The target is the ATPase component of an ABC-type multidrug transport system from Dictyoglomus thermophilum.

Target sequence: MEYFTARENLFFFSQLYGISLKEARKKIEFYIKEFSLSGRAESLLNTLSTGEKQRLQLIGGLINDPKVLFLEEPIVGLDVGSARLIRNYMKEWIKDGNRTVILTTHYLS

Starting minibinder: MPLYLIRVRVELPRDGKRLVMTLAPTVRSQAEIDRIVANLRRVAEGMADGPVKITVSKPRRIN

Every structure and every shift in binding described here came from computation, not experiment.

The first design combined L12F and M21H, and computed binding went down sharply. On the binder's first two strands, L12 had rested against target F4, and M21 against target F4, N9 and F12. A polar histidine may have suited that aromatic patch poorly, but the complex could not be modelled reliably, so the original stayed the parent sequence.

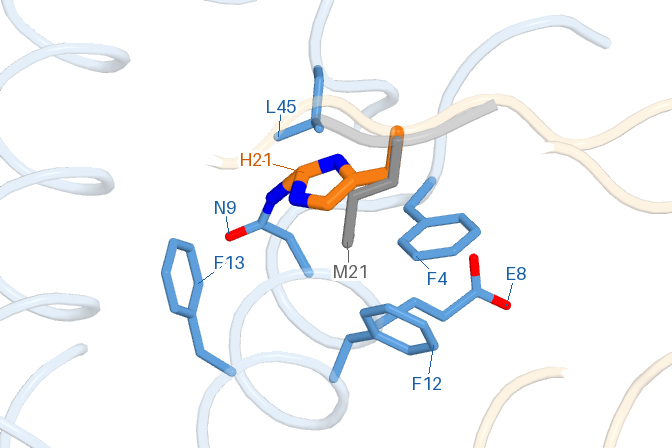
M21H, with the old side chain gray, the new one orange, and target residues including F4, N9 and F12 blue. Only one of the repeated predictions is pictured each time, with dashes for its possible hydrogen bonds; the description keeps to bonds found in a majority of the models.

With R7K and I62L, predicted affinity fell. On the first strand, R7 had formed a salt bridge with target E72, which the shorter lysine did not maintain. Leucine on the fourth strand still met target F70, making the lost charge pair a plausible, though unisolated, cause.

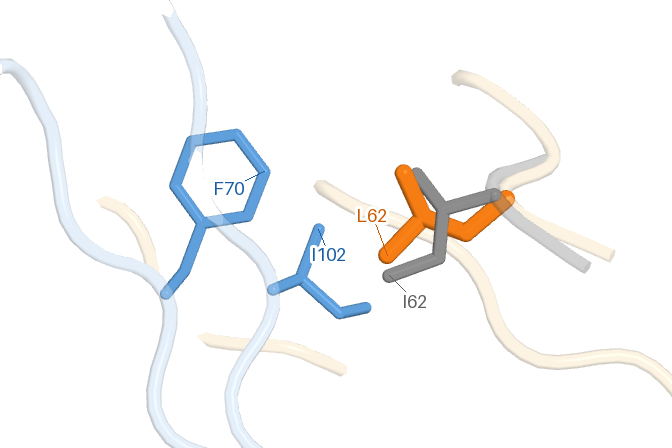
I62L beside target F70 and I102, with the old binder superimposed on the new pose.

Next came V43T and N63L, and computed binding went up substantially. Threonine in the binder's helix kept valine's contacts with target F11, F12 and Q15. At the end of the fourth strand, leucine reached target I102, where asparagine had found no stable partner. That hydrophobic contact may have helped, as may a new hydrogen bond from binder E32 to target Y17. This design became the parent sequence.

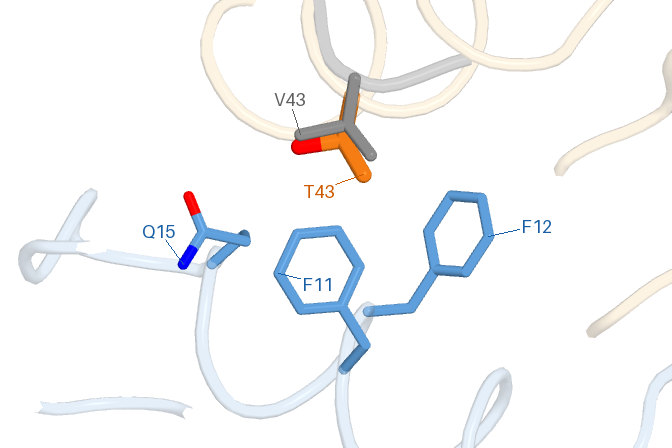
V43T among target F11, F12 and Q15.

R42Q with I62T scored far below the parent sequence in predicted binding. Helix residue R42 had only grazed target G18, and glutamine made no lasting contact. Threonine at 62 let go of target F70, as did binder L5, suggesting that a polar side chain weakened this hydrophobic cluster. Both mutations were discarded.

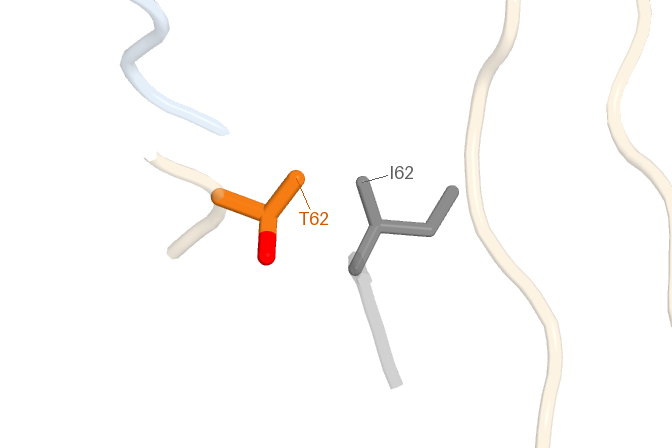
I62T, with the old binder overlaid on the new pose and no target residue near enough to draw.

Predicted affinity fell steeply for M21K and L40N. Lysine still lay against target F4 and F12 and hydrogen-bonded to N9, while asparagine in the helix only brushed target F12 and L16, where leucine had packed. Putting a charge and an amide against these greasy residues probably cost more than the hydrogen bond returned.

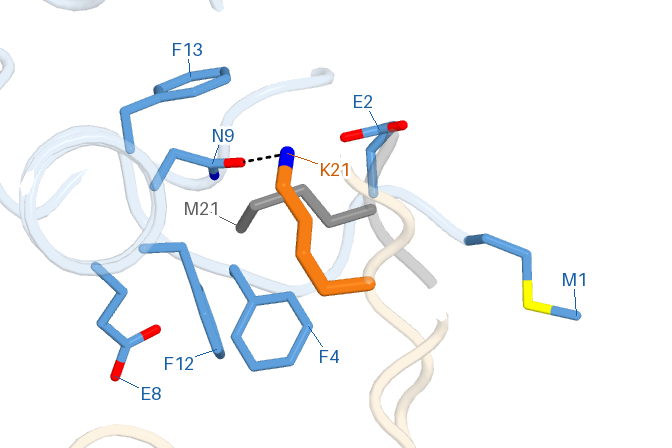
M21K near target F4, N9 and F12.

L5F and A44Y together sent computed binding far down. L5, on the first strand, had touched target F70, and A44, in the helix, target F12. Either new ring might have crowded its site, but no dependable pose emerged to show it.

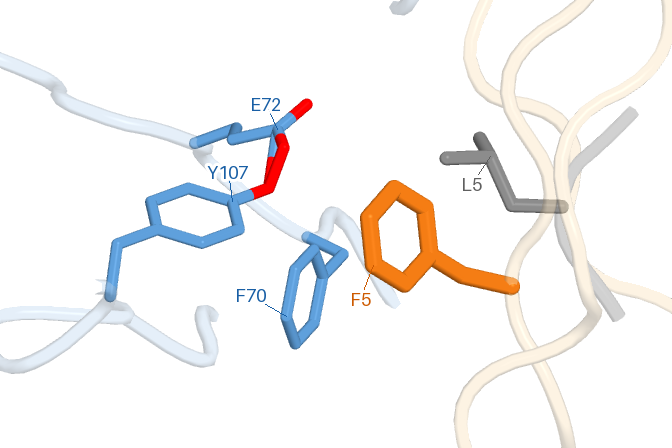
L5F near target F70, E72 and Y107.

The design carrying L19Y and L23G also scored far below the parent sequence in the prediction. These second-strand leucines had covered target F4 and target F12 and F13, respectively. Glycine removed a hydrophobic side chain and tends to destabilize strands, though the uncertain structure left the cause open.

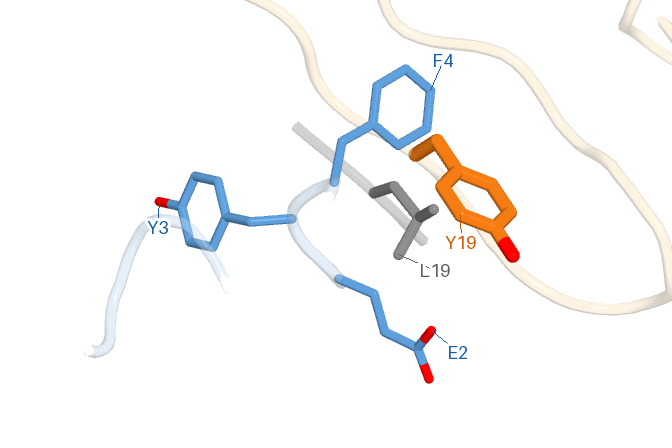
L19Y beside target E2, Y3 and F4.

For R14M with L19W, the fall in predicted affinity was large. Methionine could not replace the salt bridge from R14, on the first strand, to target E8, and tryptophan may have been too bulky for leucine's place against target F4. Again, the binder could not be placed with confidence.

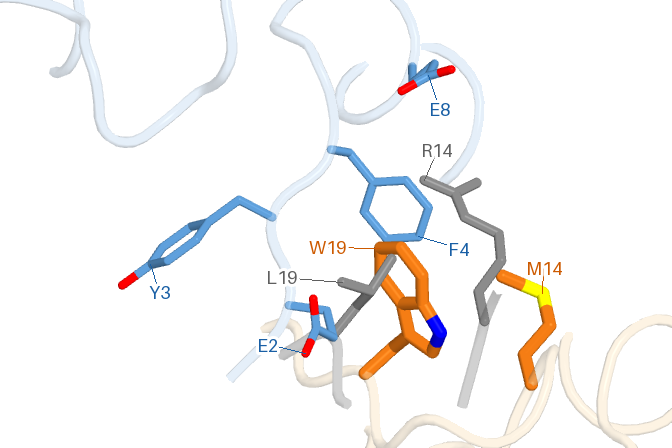
L19W and R14M near target E2, Y3, F4 and E8.

R7K returned alongside M21F, and computed binding went down heavily. Lysine hardly reached target E72, and binder R60 lost its own salt bridge to that residue. Phenylalanine kept methionine's partners, target F4, N9 and F12, so any harm from its rigid ring was not evident in those contacts.

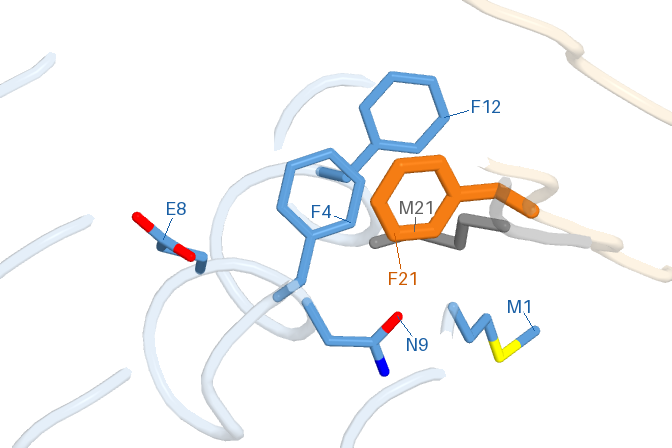
M21F among target F4, N9 and F12.

With I36A and I62V, predicted affinity rose. Alanine in the helix kept contact with target L16 but gave up Y17, and valine still sat on target F70. Binder E32 also left target Y17, while binder N39 gained a hydrogen bond to the backbone of target Q15 and binder L63 reached target V68. Perhaps the smaller side chains let their neighbours settle in. Both mutations joined the parent sequence.

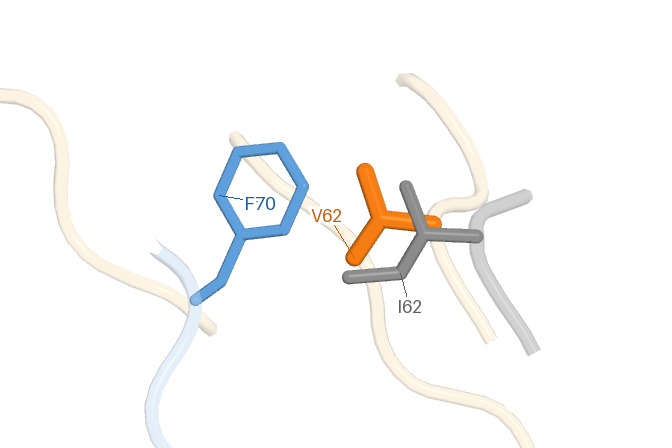
I62V against target F70.

E11D and R14P, both on the first strand, produced a large drop in computed binding. E11 had been marginally in contact with target M1, whereas R14 had paired with target E8. Proline removed that charge and may have distorted the strand, although the model was too uncertain to tell.

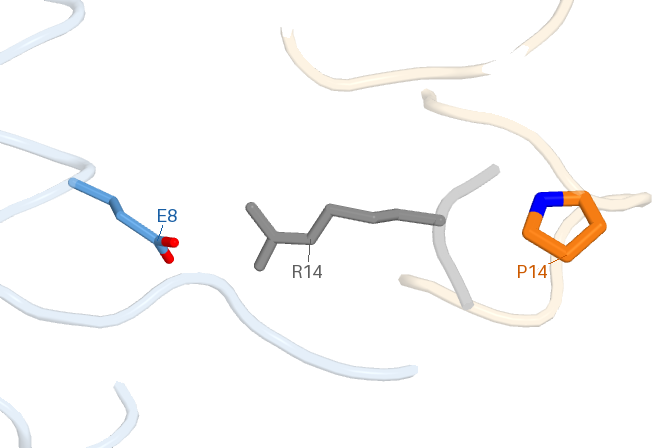
R14P near target E8, with the variant superimposed on the earlier design's pose.

L3W with V62I left predicted affinity about level. Tryptophan on the first strand added target F70 to leucine's contact with V68, and isoleucine stayed on target F70. However, binder L5 lost that ring and binder R7 lost its bridge to target E72. Gains and losses may have cancelled, and the parent sequence was kept.

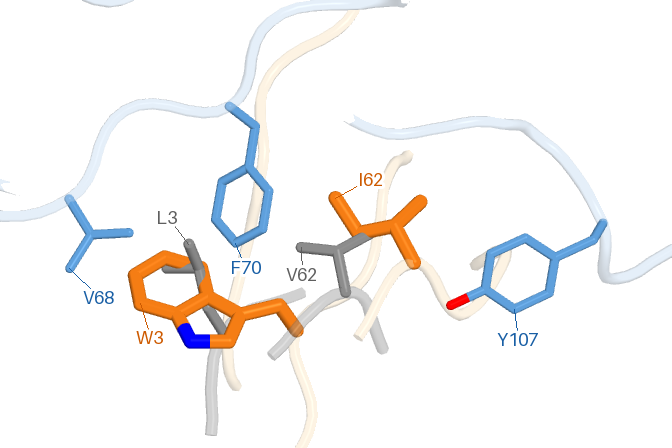
V62I and L3W near target V68, F70 and Y107.

Computed binding went down with K17E and A44V. On the second strand, glutamate still touched target E2, now setting like charges together. Valine remained on target F12, but binder N39 lost its hydrogen bonds to the backbone of target Q15 and L16. Charge repulsion or a nudged helix could each have explained the decline.

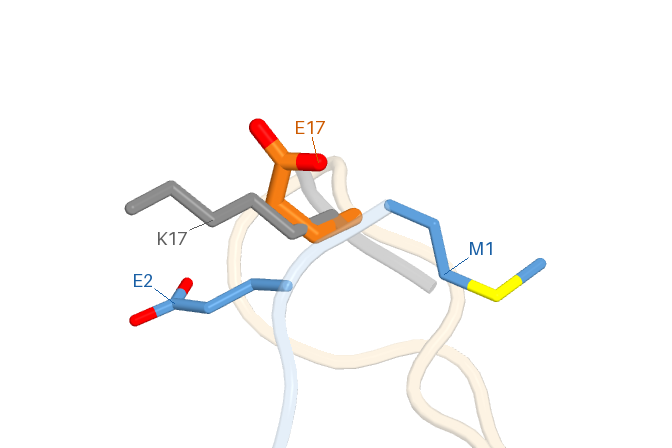
K17E beside target M1 and E2.

The loop mutations P25L and T26I scored below the parent sequence in predicted binding. Leucine added target F13 to proline's contact with L16. Isoleucine stayed on target F70 but lacked the backbone hydrogen bond that T26 had made with target Y17. The extra hydrophobic surface apparently failed to make up for an altered loop.

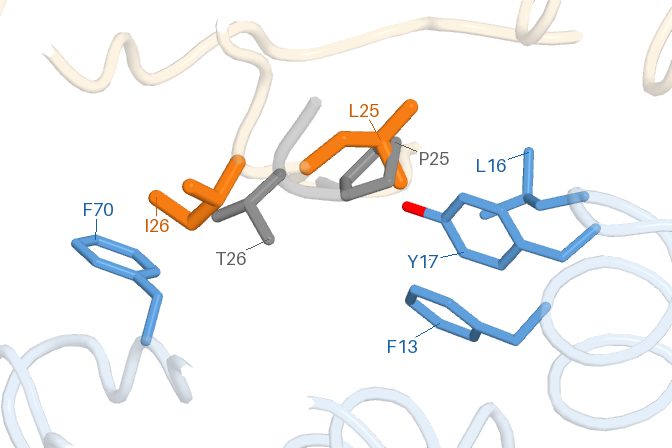
P25L and T26I among target F13, L16, Y17 and F70.

M21L and A24G made little difference to computed binding. Leucine held target F4 and F12 while losing N9, and glycine in the loop skimmed target F13 as alanine had. A nonpolar, non-aromatic side chain thus seemed sufficient at 21, but neither mutation was carried forward.

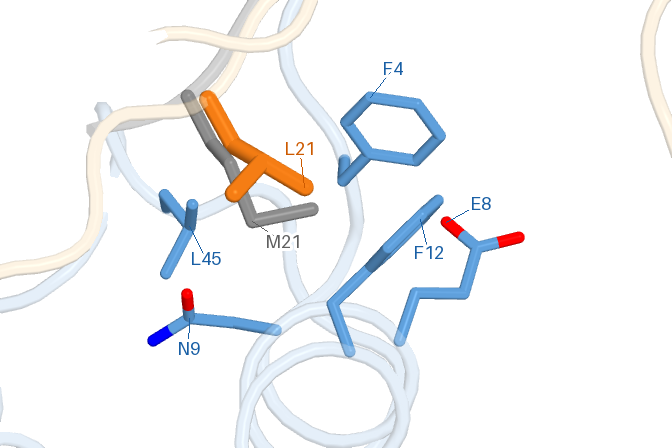
M21L near target F4, N9 and F12.

Predicted affinity fell a long way with L23T and P25I. The smaller, more polar threonine retained target F13 but lost F12, and isoleucine only skirted target L16 and Y17. Binder V20 also lost its backbone hydrogen bond with target E2, suggesting that the disturbance spread along the second strand.

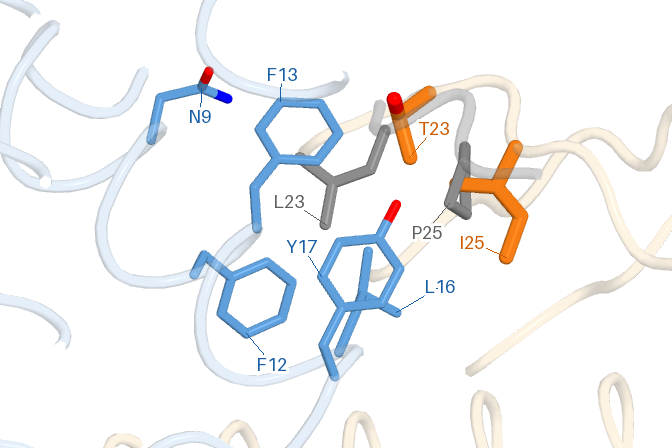
L23T and P25I near target F12, F13, L16 and Y17.

When V20F was paired with V62W, computed binding went down. Phenylalanine on the second strand preserved valine's contacts with target M1 and Y3 and its backbone bond to E2. Tryptophan, perhaps too large for its site, came off target F70, and nearby binder R60 and L63 lost target E72 and V68, respectively.

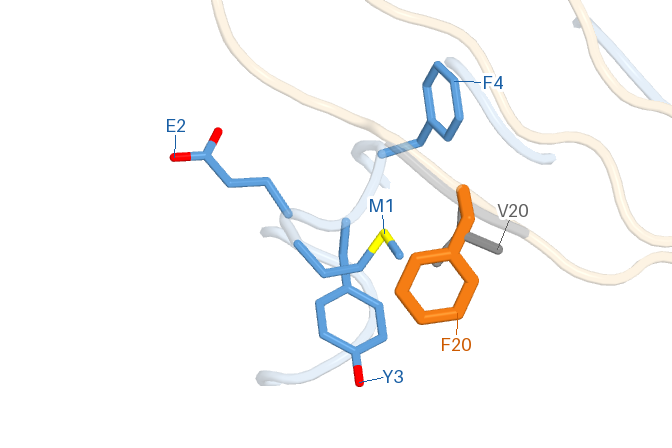
V20F beside target M1, E2, Y3 and F4.

R14K with L23E scored far below the parent sequence in the calculation. Lysine kept the positive charge but not the salt bridge to target E8. Glutamate lost target F12 and left a carboxylate against F13. Arginine's reach and leucine's hydrophobicity probably both mattered, though this design could not separate them.

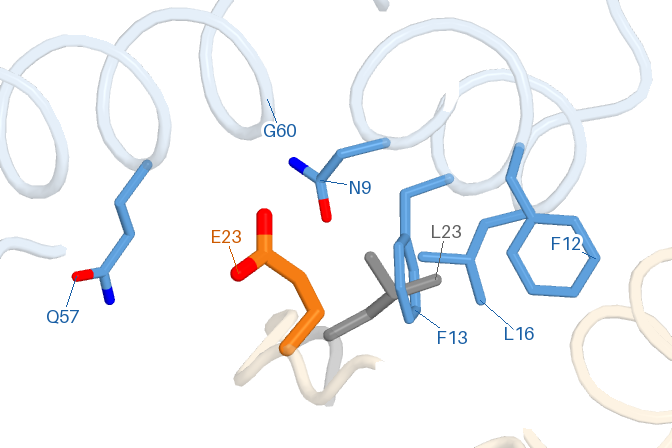
L23E near target F12, F13 and L16.

With the loop mutations A24Y and T26E, predicted affinity fell. Tyrosine touched target F13 as faintly as alanine had. Glutamate kept threonine's contacts, adding target L69 and a hydrogen bond to the backbone of target F70. Yet binder L3, R7 and N39 lost their links to target V68, E72 and Q15, respectively, which may have outweighed the local gains.

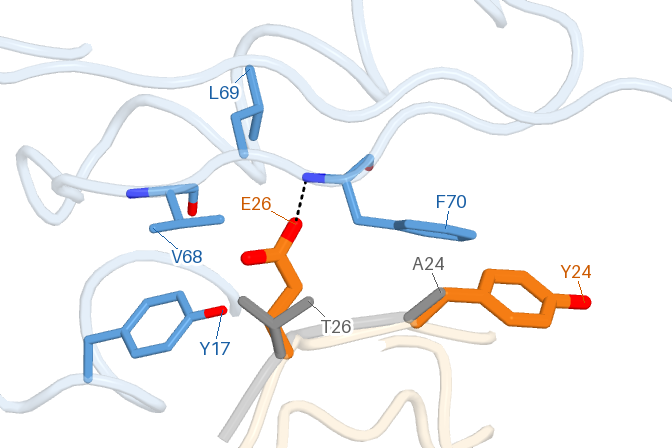
T26E and A24Y near target Y17, V68, L69 and F70.

The best design overall carried I36A, V43T, I62V and N63L. It had a confidently modelled interface and scored far above the start in predicted binding.

Its sequence: MPLYLIRVRVELPRDGKRLVMTLAPTVRSQAEIDRAVANLRRTAEGMADGPVKITVSKPRRVL

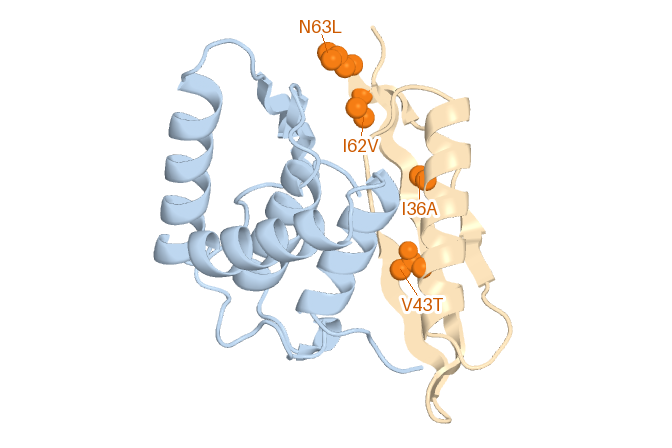
The whole final complex, with the target pale blue, the binder pale orange and the side chains changed from the start as orange spheres.

What does this target want? Since mutations always came in pairs, each preference is an inference. The predictions favor nonpolar, non-aromatic side chains over target F4, F12, F13 and L16: leucine at binder positions 12, 19, 23 and 40, and methionine or leucine at 21. In the helix they favor alanine at 36 and 44, threonine at 43, and N39 bonding to the target backbone.

Over target V68, F70 and I102, they favor leucine at binder positions 5 and 63 and valine or isoleucine at 62. Around the edges, they favor binder R14 facing target E8, binder R7 and R60 facing target E72, backbone pairing of binder R18 and V20 with target E2, and a loop retaining P25 and T26.

The predictions argue against polar residues at binder positions 21, 23, 40 and 62, added aromatic bulk at 19, 21, 44 and 62, glutamate at 17, and replacing R7 or R14, even with lysine.